# Nanobody substitutions against a bacterial thioredoxin family protein

Target, a bacterial thioredoxin family protein: MTRIQILGTGCPKCQTLFENARTAANQSGVECELEKVTDLSEIMKYGVMMTPALVINGQVVSSGKIPDPQEIGNMLVEHESRTEGEP

Starting nanobody binder, numbered sequentially: QVQLVESGGGLVQAGGSLRLSCAASESISSLHRMGWFRQAPGPEREFVATIVIRGGPTYYRNSVKGRFTISRDNAKNTVYLQMNNMKPEDTAVYYCAADKNARGFGVKFIDYWGQGTQVTVSS

Predicted starting complex, target first:
Amino acid sequence: MTRIQILGTGCPKCQTLFENARTAANQSGVECELEKVTDLSEIMKYGVMMTPALVINGQVVSSGKIPDPQEIGNMLVEHESRTEGEP
Amino acid sequence: QVQLVESGGGLVQAGGSLRLSCAASESISSLHRMGWFRQAPGPEREFVATIVIRGGPTYYRNSVKGRFTISRDNAKNTVYLQMNNMKPEDTAVYYCAADKNARGFGVKFIDYWGQGTQVTVSS
């Protein structure tokens, strides 16, 4: 199961990214667990320079942008295709 | 049981174009996804492009995005991969792939594979 985390302190852009990620998971057919990370000390552990940030299975794939559902769906599919072949 | 037959492979110069076809032995509307994987020298098949059959989006490996386009013709039970601006690193055996159920994505979730078609890009 793919884990999606939205890093951000609850701003409107963070909510938009969360909704875009939910839409992408539904459209792509990738089984996903979606969560928000709003605690600043937790966010800082990811080393991102800007929020909102998108994290897929612990890897930051976007920072300071709000990719649309198509873009996120492509990230999900490509990331899922790699985890099978990598330790 | 669905059989997949690829065609359109061959030799192409860098910067050139090639179109692959994958014909399915039965209606593709019974499938969840069809797509393309490729295998260069080495053990692993890598994802290239996929299409979700029922009203669905298309997705691409980042290195081919903007250069390759996956499409379908439901009436012909065929999926196409249009490959433009080809590069030597695109050289591989290209496999058509399909799955019937949304169990996950990746090589181990593919239900049907084609025989593969060689694509060679010369510099």
């Amino acid at each position: 199961m793919t884990r999606i985390q939205i890093l951000g302190t609850g701003c409107p852009k963070c909510q938009t990214l969360f909704e875009n990620a939910r839409t992408a998971a539904n459209q792509s057919g990738v089984e996903c667990e979606l969560e928000k990370v709003t605690d600043l000390s937790e966010i800082m552990k990811y080393g991102v320079m800007m929020t909102p940030a998108l994290v897929i299975n612990g890897q930051v794939v976007s920072s300071g942008k709000i990719p649309d559902p198509q873009e996120i769906g492509n990230m999900l599919v490509e990331h899922e295709s790699r985890t099978e072949g990598e330790p | 049981q669905v059989q997949l037959v690829e065609s359109g492979g061959g030799l192409v110069q860098a910067g050139g174009s090639l179109r692959l076809s994958c014909a399915a032995s039965e209606s593709i509307s019974s499938l969840h996804r069809m797509g393309w994987f490729r295998q260069a020298p080495g053990p692993e098949r890598e994802f290239v492009a996929t299409i979700v059959i029922r009203g669905g989006p298309t997705y691409y490996r980042n290195s081919v995005k903007g250069r390759f386009t996956i499409s379908r013709d439901n009436a012909k039970n065929t999926v196409y991969l249009q490959m433009n601006n080809m590069k030597p690193e695109d050289t591989a055996v290209y496999y058509c792939a399909a799955d019937k159920n949304a169990r996950g994505f990746g090589v181990k979730f593919i239900d049907y594979w084609g025989q593969g078609t060689q694509v060679t890009v010369s510099s």

All structures and effects on binding were computational predictions rather than measurements.

Mutant 1. Y59Q+K108Y replaced binder Lys108 (CDR3), which had no stable contact, and Tyr59 (CDR2), which hydrogen-bonded to the target's Ser28 backbone and packed against target Ser28, Gly73, Asn74 and Val77. Benchmarked against the starting design, the mutant ranked lower for predicted binding. No reliable binding mode emerged, possibly because glutamine cannot cover these helical residues as an aromatic ring does.

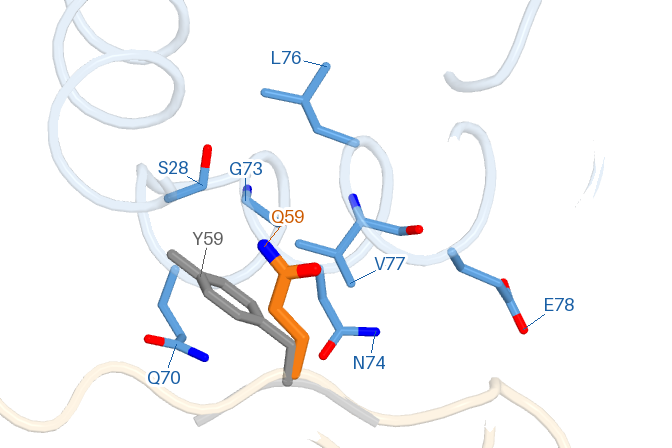
Y59Q overlaid on the earlier pose, with the old side chain gray, the new one orange, and target residues including Ser28, Asn74 and Val77 blue. Dashes in these pictures mark polar contacts in a single prediction; the text counts only contacts that most of the models share.

Mutant 2. Y59D changed the same tyrosine alone. Predicted binding was diminished, and the binder could not be placed confidently. Aspartate is short and charged, so it probably sacrificed both the ring's packing and the reach to the target backbone.

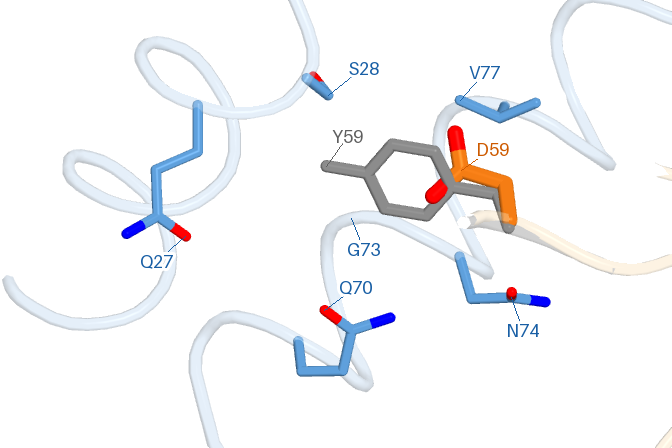
Y59D overlaid on the earlier pose, with target Ser28, Gly73, Asn74 and Val77.

Mutant 3. R33N+F105G+G106S altered binder Phe105 (CDR3), which lay against target Val77, Glu80 and Ser81, and binder Arg33 (CDR1) and Gly106, which grazed target Ser28 and Ser81, respectively. Compared with the current lead, it produced looser modelled binding. Its placement was uncertain. Losing the phenyl ring may have mattered, but no substitution was isolated.

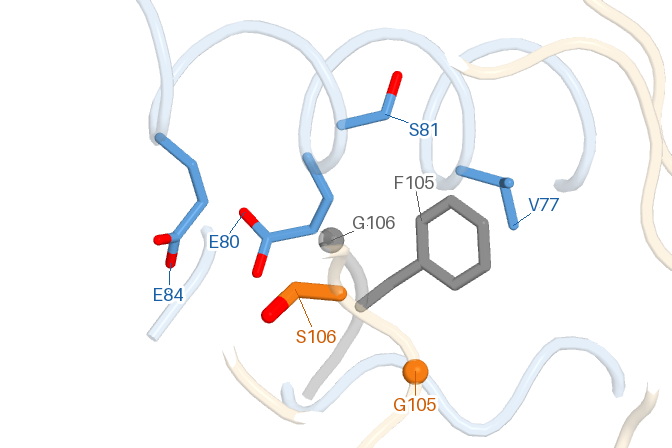
F105G+G106S overlaid on the earlier pose, with target Val77, Glu80 and Ser81.

Mutant 4. R33H+Y59N changed binder Arg33, marginally touching target Ser28, and the broadly packed binder Tyr59. The mutant ranked below the current lead for predicted binding. It lacked a dependable pose, consistent with asparagine being too small to replace tyrosine, although R33H may have contributed.

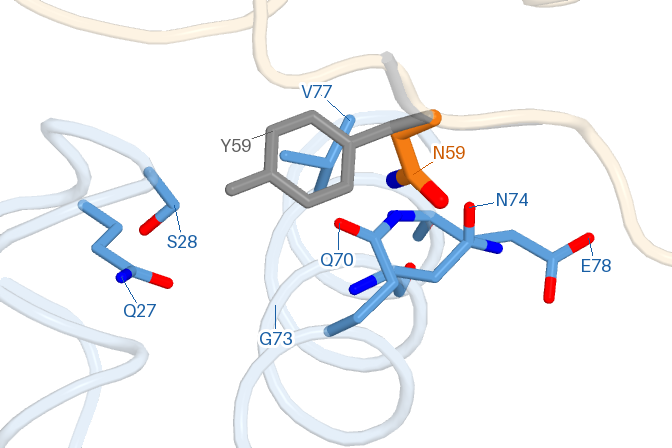
Y59N overlaid on the earlier pose, with target Ser28, Gly73, Asn74 and Val77.

Mutant 5. P57S replaced a CDR2 proline that only brushed target Gln27 and Gln70. Computed binding was diminished. No convincing complex resulted, which such faint contacts did not explain; proline's rigidity may have steadied the loop in this design.

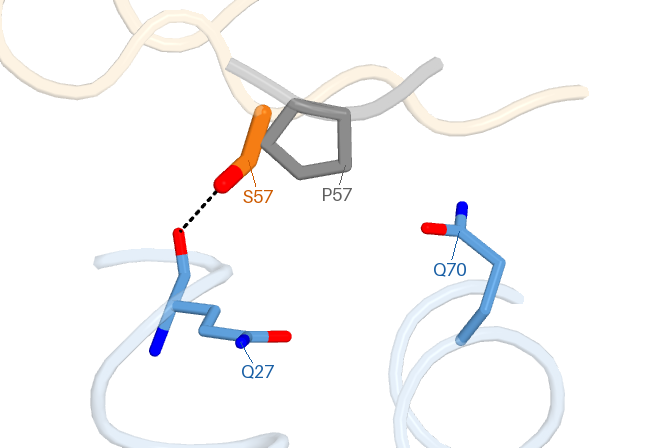
P57S with target Gln27 and Gln70.

Mutant 6. P57L+Y59H removed both that proline and the binder tyrosine spanning target Ser28 and Val77. Relative to the current lead, the pair produced looser predicted binding. The pose was unresolved. Histidine's smaller, more polar ring may have been a poor substitute, though either change could have been responsible.

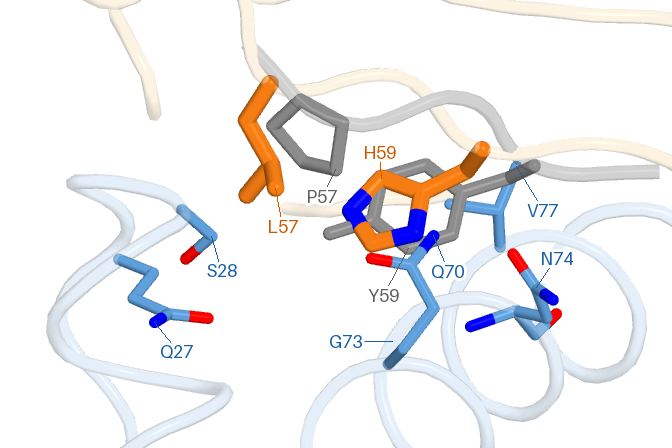
P57L+Y59H with target Gln27, Ser28, Gln70 and Asn74.

Mutant 7. F105Y added a hydroxyl to the binder ring resting on target Val77, Glu80 and Ser81. Benchmarked against the current lead, still the starting design, it ranked lower for predicted binding. The binder had no clear placement, perhaps because the hydroxyl was hard to accommodate near the nonpolar target Val77.

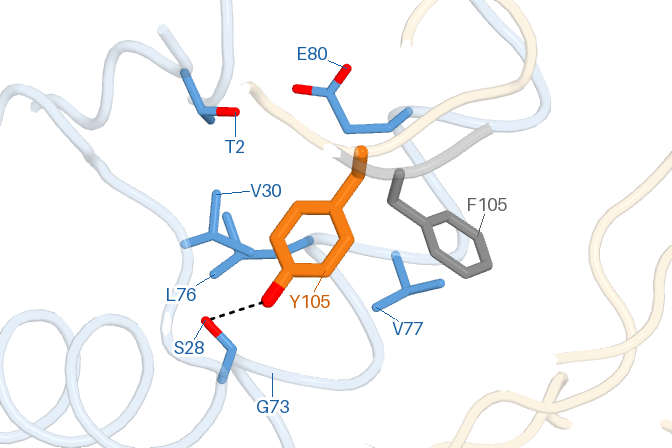
F105Y with target Leu76, Val77 and Glu80.

Mutant 8. G106R put a long, positive side chain at a CDR3 position that had scarcely reached target Ser81. Predicted binding was enhanced, and this mutant became the current lead. Binder Arg106 packed against target Glu80 and Ser81, binder Arg33 formed a salt bridge with target Glu80, and binder Val52 met target Ser28. Binder Phe105 exchanged its packing contacts for a backbone hydrogen bond to target Glu80. Arginine plausibly suited this acidic stretch, and the rearranged neighbors may have shared in the gain.

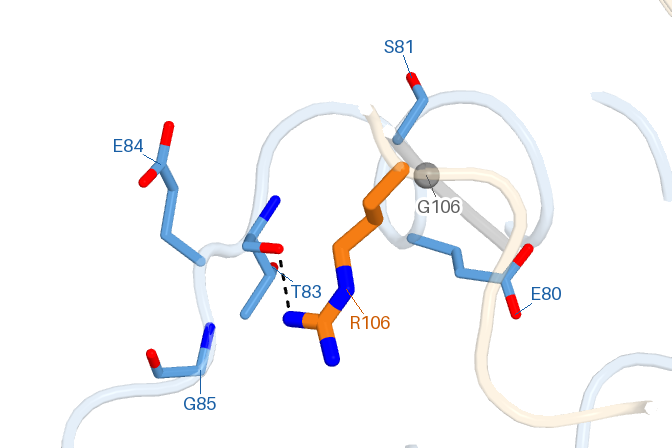
G106R with target Glu80, Ser81 and Glu84.

Mutant 9. H32Q+R54S+R103H changed binder His32 (CDR1), which rested on the target's loop residue Gly29, and two arginines without persistent contacts. Compared with the current lead, it produced looser computed binding. Binder Gln32 and Ser54 held no stable contact, and His103 just reached target Glu80. Binder Tyr59 lost its hydrogen bond, and Arg106 its packing against target Ser81. Losing the histidine contact or the positive charge may have loosened the wider interface.

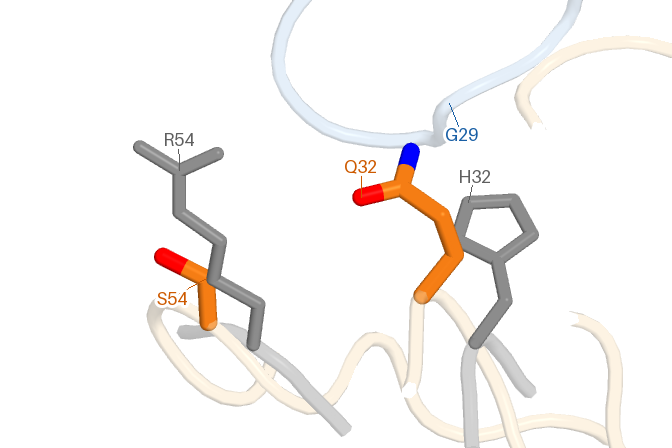
H32Q+R54S with target Gly29.

Mutant 10. T58S+Y59N+R106D altered binder Thr58, whose backbone hydrogen-bonded to target Gln70, the adjacent binder Tyr59, and the arginine against target Glu80 and Ser81. It ranked far below the current lead for predicted binding. No reliable pose was found. Besides removing the tyrosine ring, the substitutions introduced a negative charge that target glutamates probably repelled.

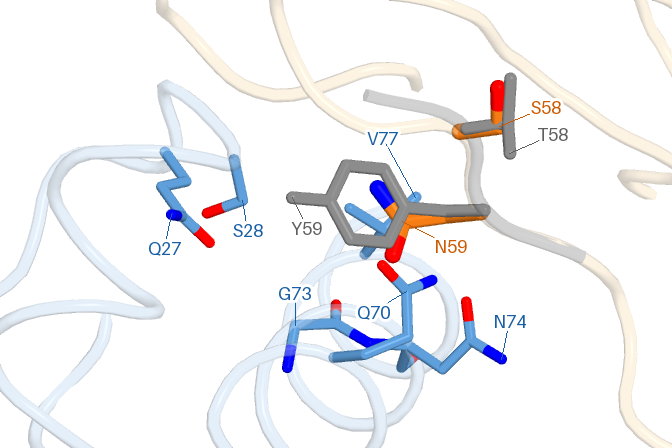
T58S+Y59N overlaid on the earlier pose, with target Ser28, Gln70 and Asn74.

Mutant 11. Y59L+R106Y replaced the binder side chains hydrogen-bonded to target Ser28 and packed against target Glu80 and Ser81. Modelled binding was greatly diminished, and the complex was poorly defined. Leucine offers neither a flat ring nor a hydroxyl, suggesting that hydrophobicity alone was insufficient, although the arginine was lost too.

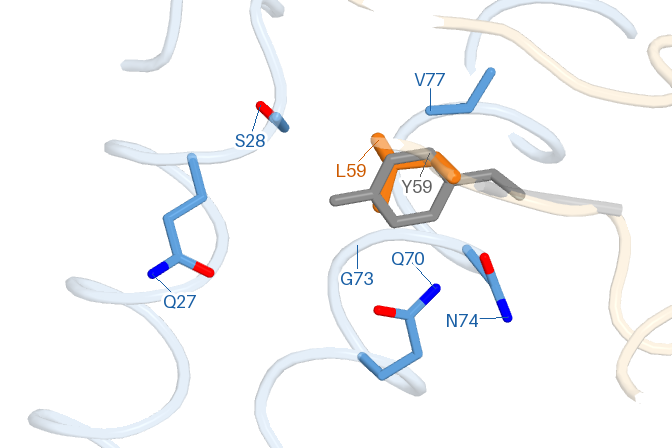
Y59L with target Ser28, Gly73, Asn74 and Val77.

Mutant 12. H32F+Y59H+R106K changed binder residues whose partners included target Gly29, Ser28 and Glu80, respectively. Against the current lead, it produced much looser predicted binding. The binding mode was uncertain. Lysine preserved the charge and the other replacements preserved rings, so exact shape and hydrogen bonding probably mattered at one or more sites.

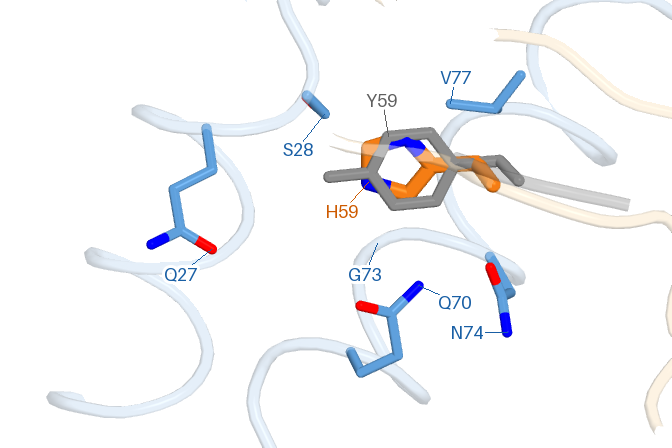
Y59H with target Ser28, Gly73, Asn74 and Val77.

Mutant 13. P57N+N101R+K108G replaced binder Pro57, now packed against target Gln27, and two CDR3 residues without stable contacts. The mutant ranked above the current lead for predicted binding, and all three substitutions were carried forward. Binder Asn57 kept the contact with target Gln27, while binder Arg101 and Gly108 remained unengaged. Binder His32 gained a hydrogen bond to the target's Gly29 backbone, suggesting an indirect loop adjustment attributable to no single substitution.

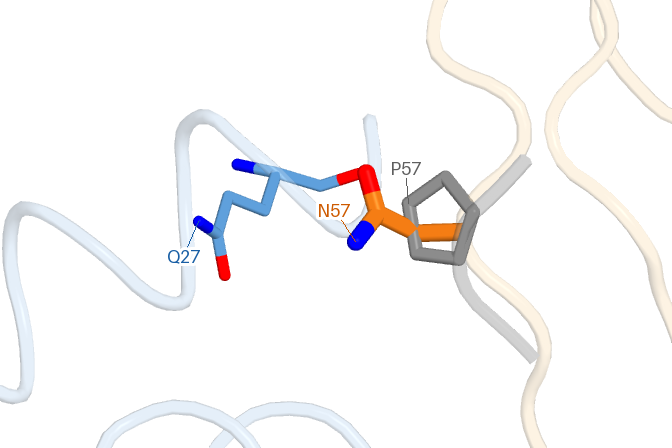
P57N with target Gln27.

Mutant 14. R103H+F109A changed two CDR3 residues: Arg103, which skimmed target Glu80, and Phe109, which had no lasting contact. Predicted binding was enhanced, making this the current lead. Neither new residue engaged the target steadily, but binder Thr50 (CDR2) now packed against target Val77. The contacts explained little, though CDR3 may have settled differently.

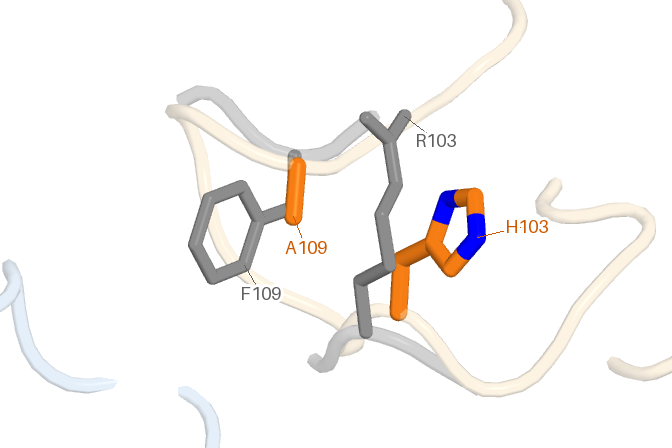
R103H+F109A, with no target residue close enough to draw.

Mutant 15. Y59R+G104D+R106H altered binder Tyr59, whose packing now included target Gln70; binder Gly104, which grazed target Glu80; and binder Arg106, now against target Ser81 and Glu84. Compared with the current lead, it produced far looser computed binding. No trustworthy pose emerged. Loss of the tyrosine and a more negative CDR3 facing target glutamates were both plausible causes.

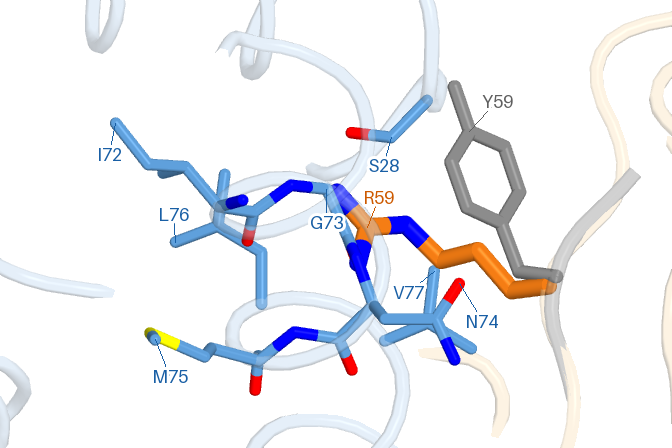
Y59R overlaid on the earlier pose, with target Ser28, Gly73, Asn74 and Val77.

Mutant 16. N57A+R106Y replaced binder Asn57, by now only brushing target Gln27, and the arginine against target Ser81 and Glu84. It ranked below the current lead for predicted binding. Binder Ala57 kept the faint contact and Tyr106 covered target Glu80, Ser81, Thr83 and Glu84, while binder Thr50 lost its packing against target Val77. Broader packing apparently did not replace the positive charge, though N57A may also have contributed.

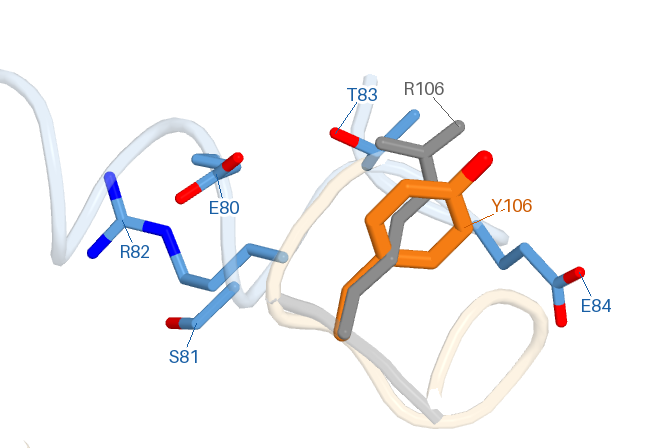
R106Y with target Glu80, Ser81, Thr83 and Glu84.

Mutant 17. R33Y+R106P removed two binder arginines, one salt-bridged to target Glu80 and the other lying on target Ser81 and Glu84. Predicted binding was sharply diminished, and the binder could not be positioned reliably. Both charges facing the acidic patch were gone, and proline may also have distorted CDR3.

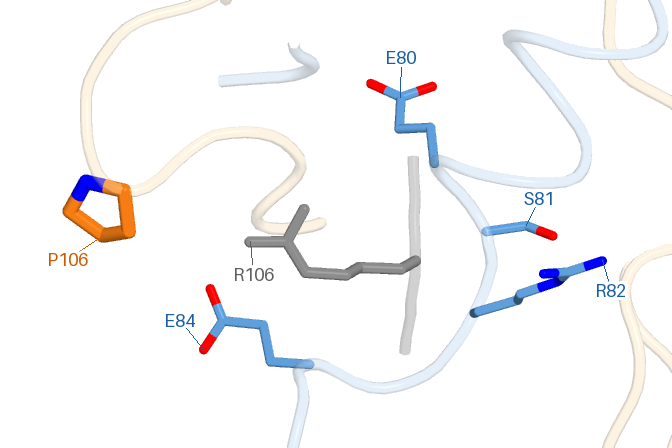
R106P overlaid on the earlier pose, with target Glu80, Ser81 and Glu84.

Mutant 18. T50V+G104R+F105I changed binder Thr50, packed against target Val77, and binder Gly104 and Phe105, which met target Glu80 through a glancing contact and a backbone hydrogen bond, respectively. Relative to the current lead, it produced much looser modelled binding. The pose shifted: binder Val50 hardly reached target Val77, and binder Arg104 and Ile105 held no stable contacts. Binder His32 lost its hold on target Gly29, as did binder Arg106 on target Ser81. Replacing flexible glycine or introducing branched isoleucine may have reshaped CDR3.

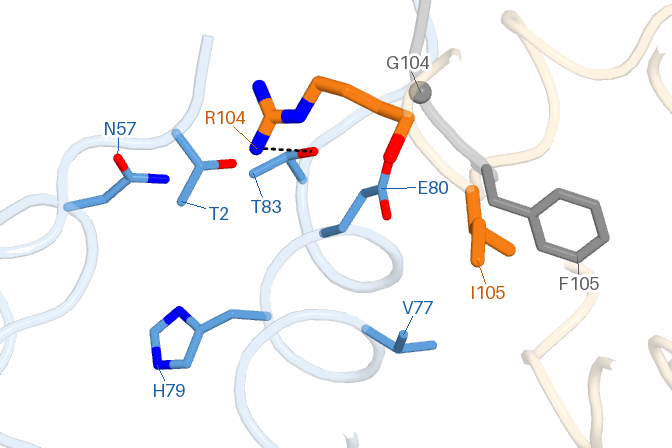
G104R+F105I with target Val77, His79, Glu80 and Thr83.

The best design was mutant 14, carrying P57N+N101R+R103H+G106R+K108G+F109A. It ranked far above the starting design for predicted binding, with a confidently modelled interface.

Final sequence: QVQLVESGGGLVQAGGSLRLSCAASESISSLHRMGWFRQAPGPEREFVATIVIRGGNTYYRNSVKGRFTISRDNAKNTVYLQMNNMKPEDTAVYYCAADKRAHGFRVGAIDYWGQGTQVTVSS

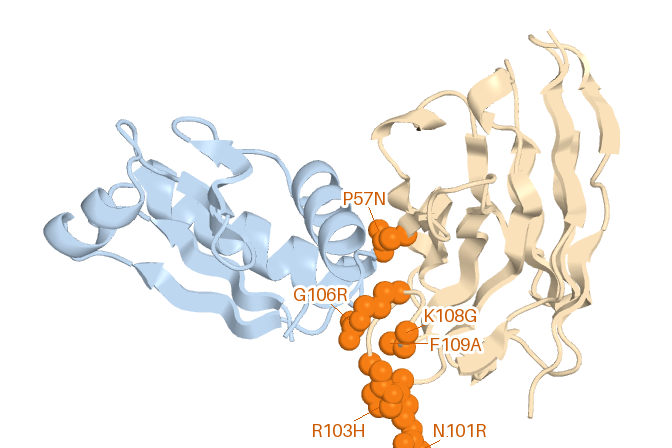
The final complex, with the target pale blue, the binder pale orange and side chains that differ from the start as orange spheres.

The predictions favored a tyrosine at binder position 59, with its ring across target Ser28, Gln70, Gly73, Asn74 and Val77 and a hydrogen bond to the Ser28 backbone. Every mutant lacking it fared worse, although only Y59D was tested alone. Nearby, the backbones of binder Thr58, Tyr60 and Asn62 bonded to target Gln70, Asn74 and Glu78, while binder Phe47, Thr50 and Val52 supplied packing.

At the acidic patch around target Glu80 and Glu84, the predictions favored arginines at binder positions 33 and 106, with G106R the only gain traced to a single substitution. They also favored keeping binder Phe105 beside target Glu80 and binder His32 against target Gly29. Grouped substitutions largely outside the contact surface helped as well, probably indirectly. The changes to avoid were replacing binder Tyr59, removing either arginine and, on less direct evidence, putting acidic residues at binder positions 104 or 106 or a bulky one in place of Gly104.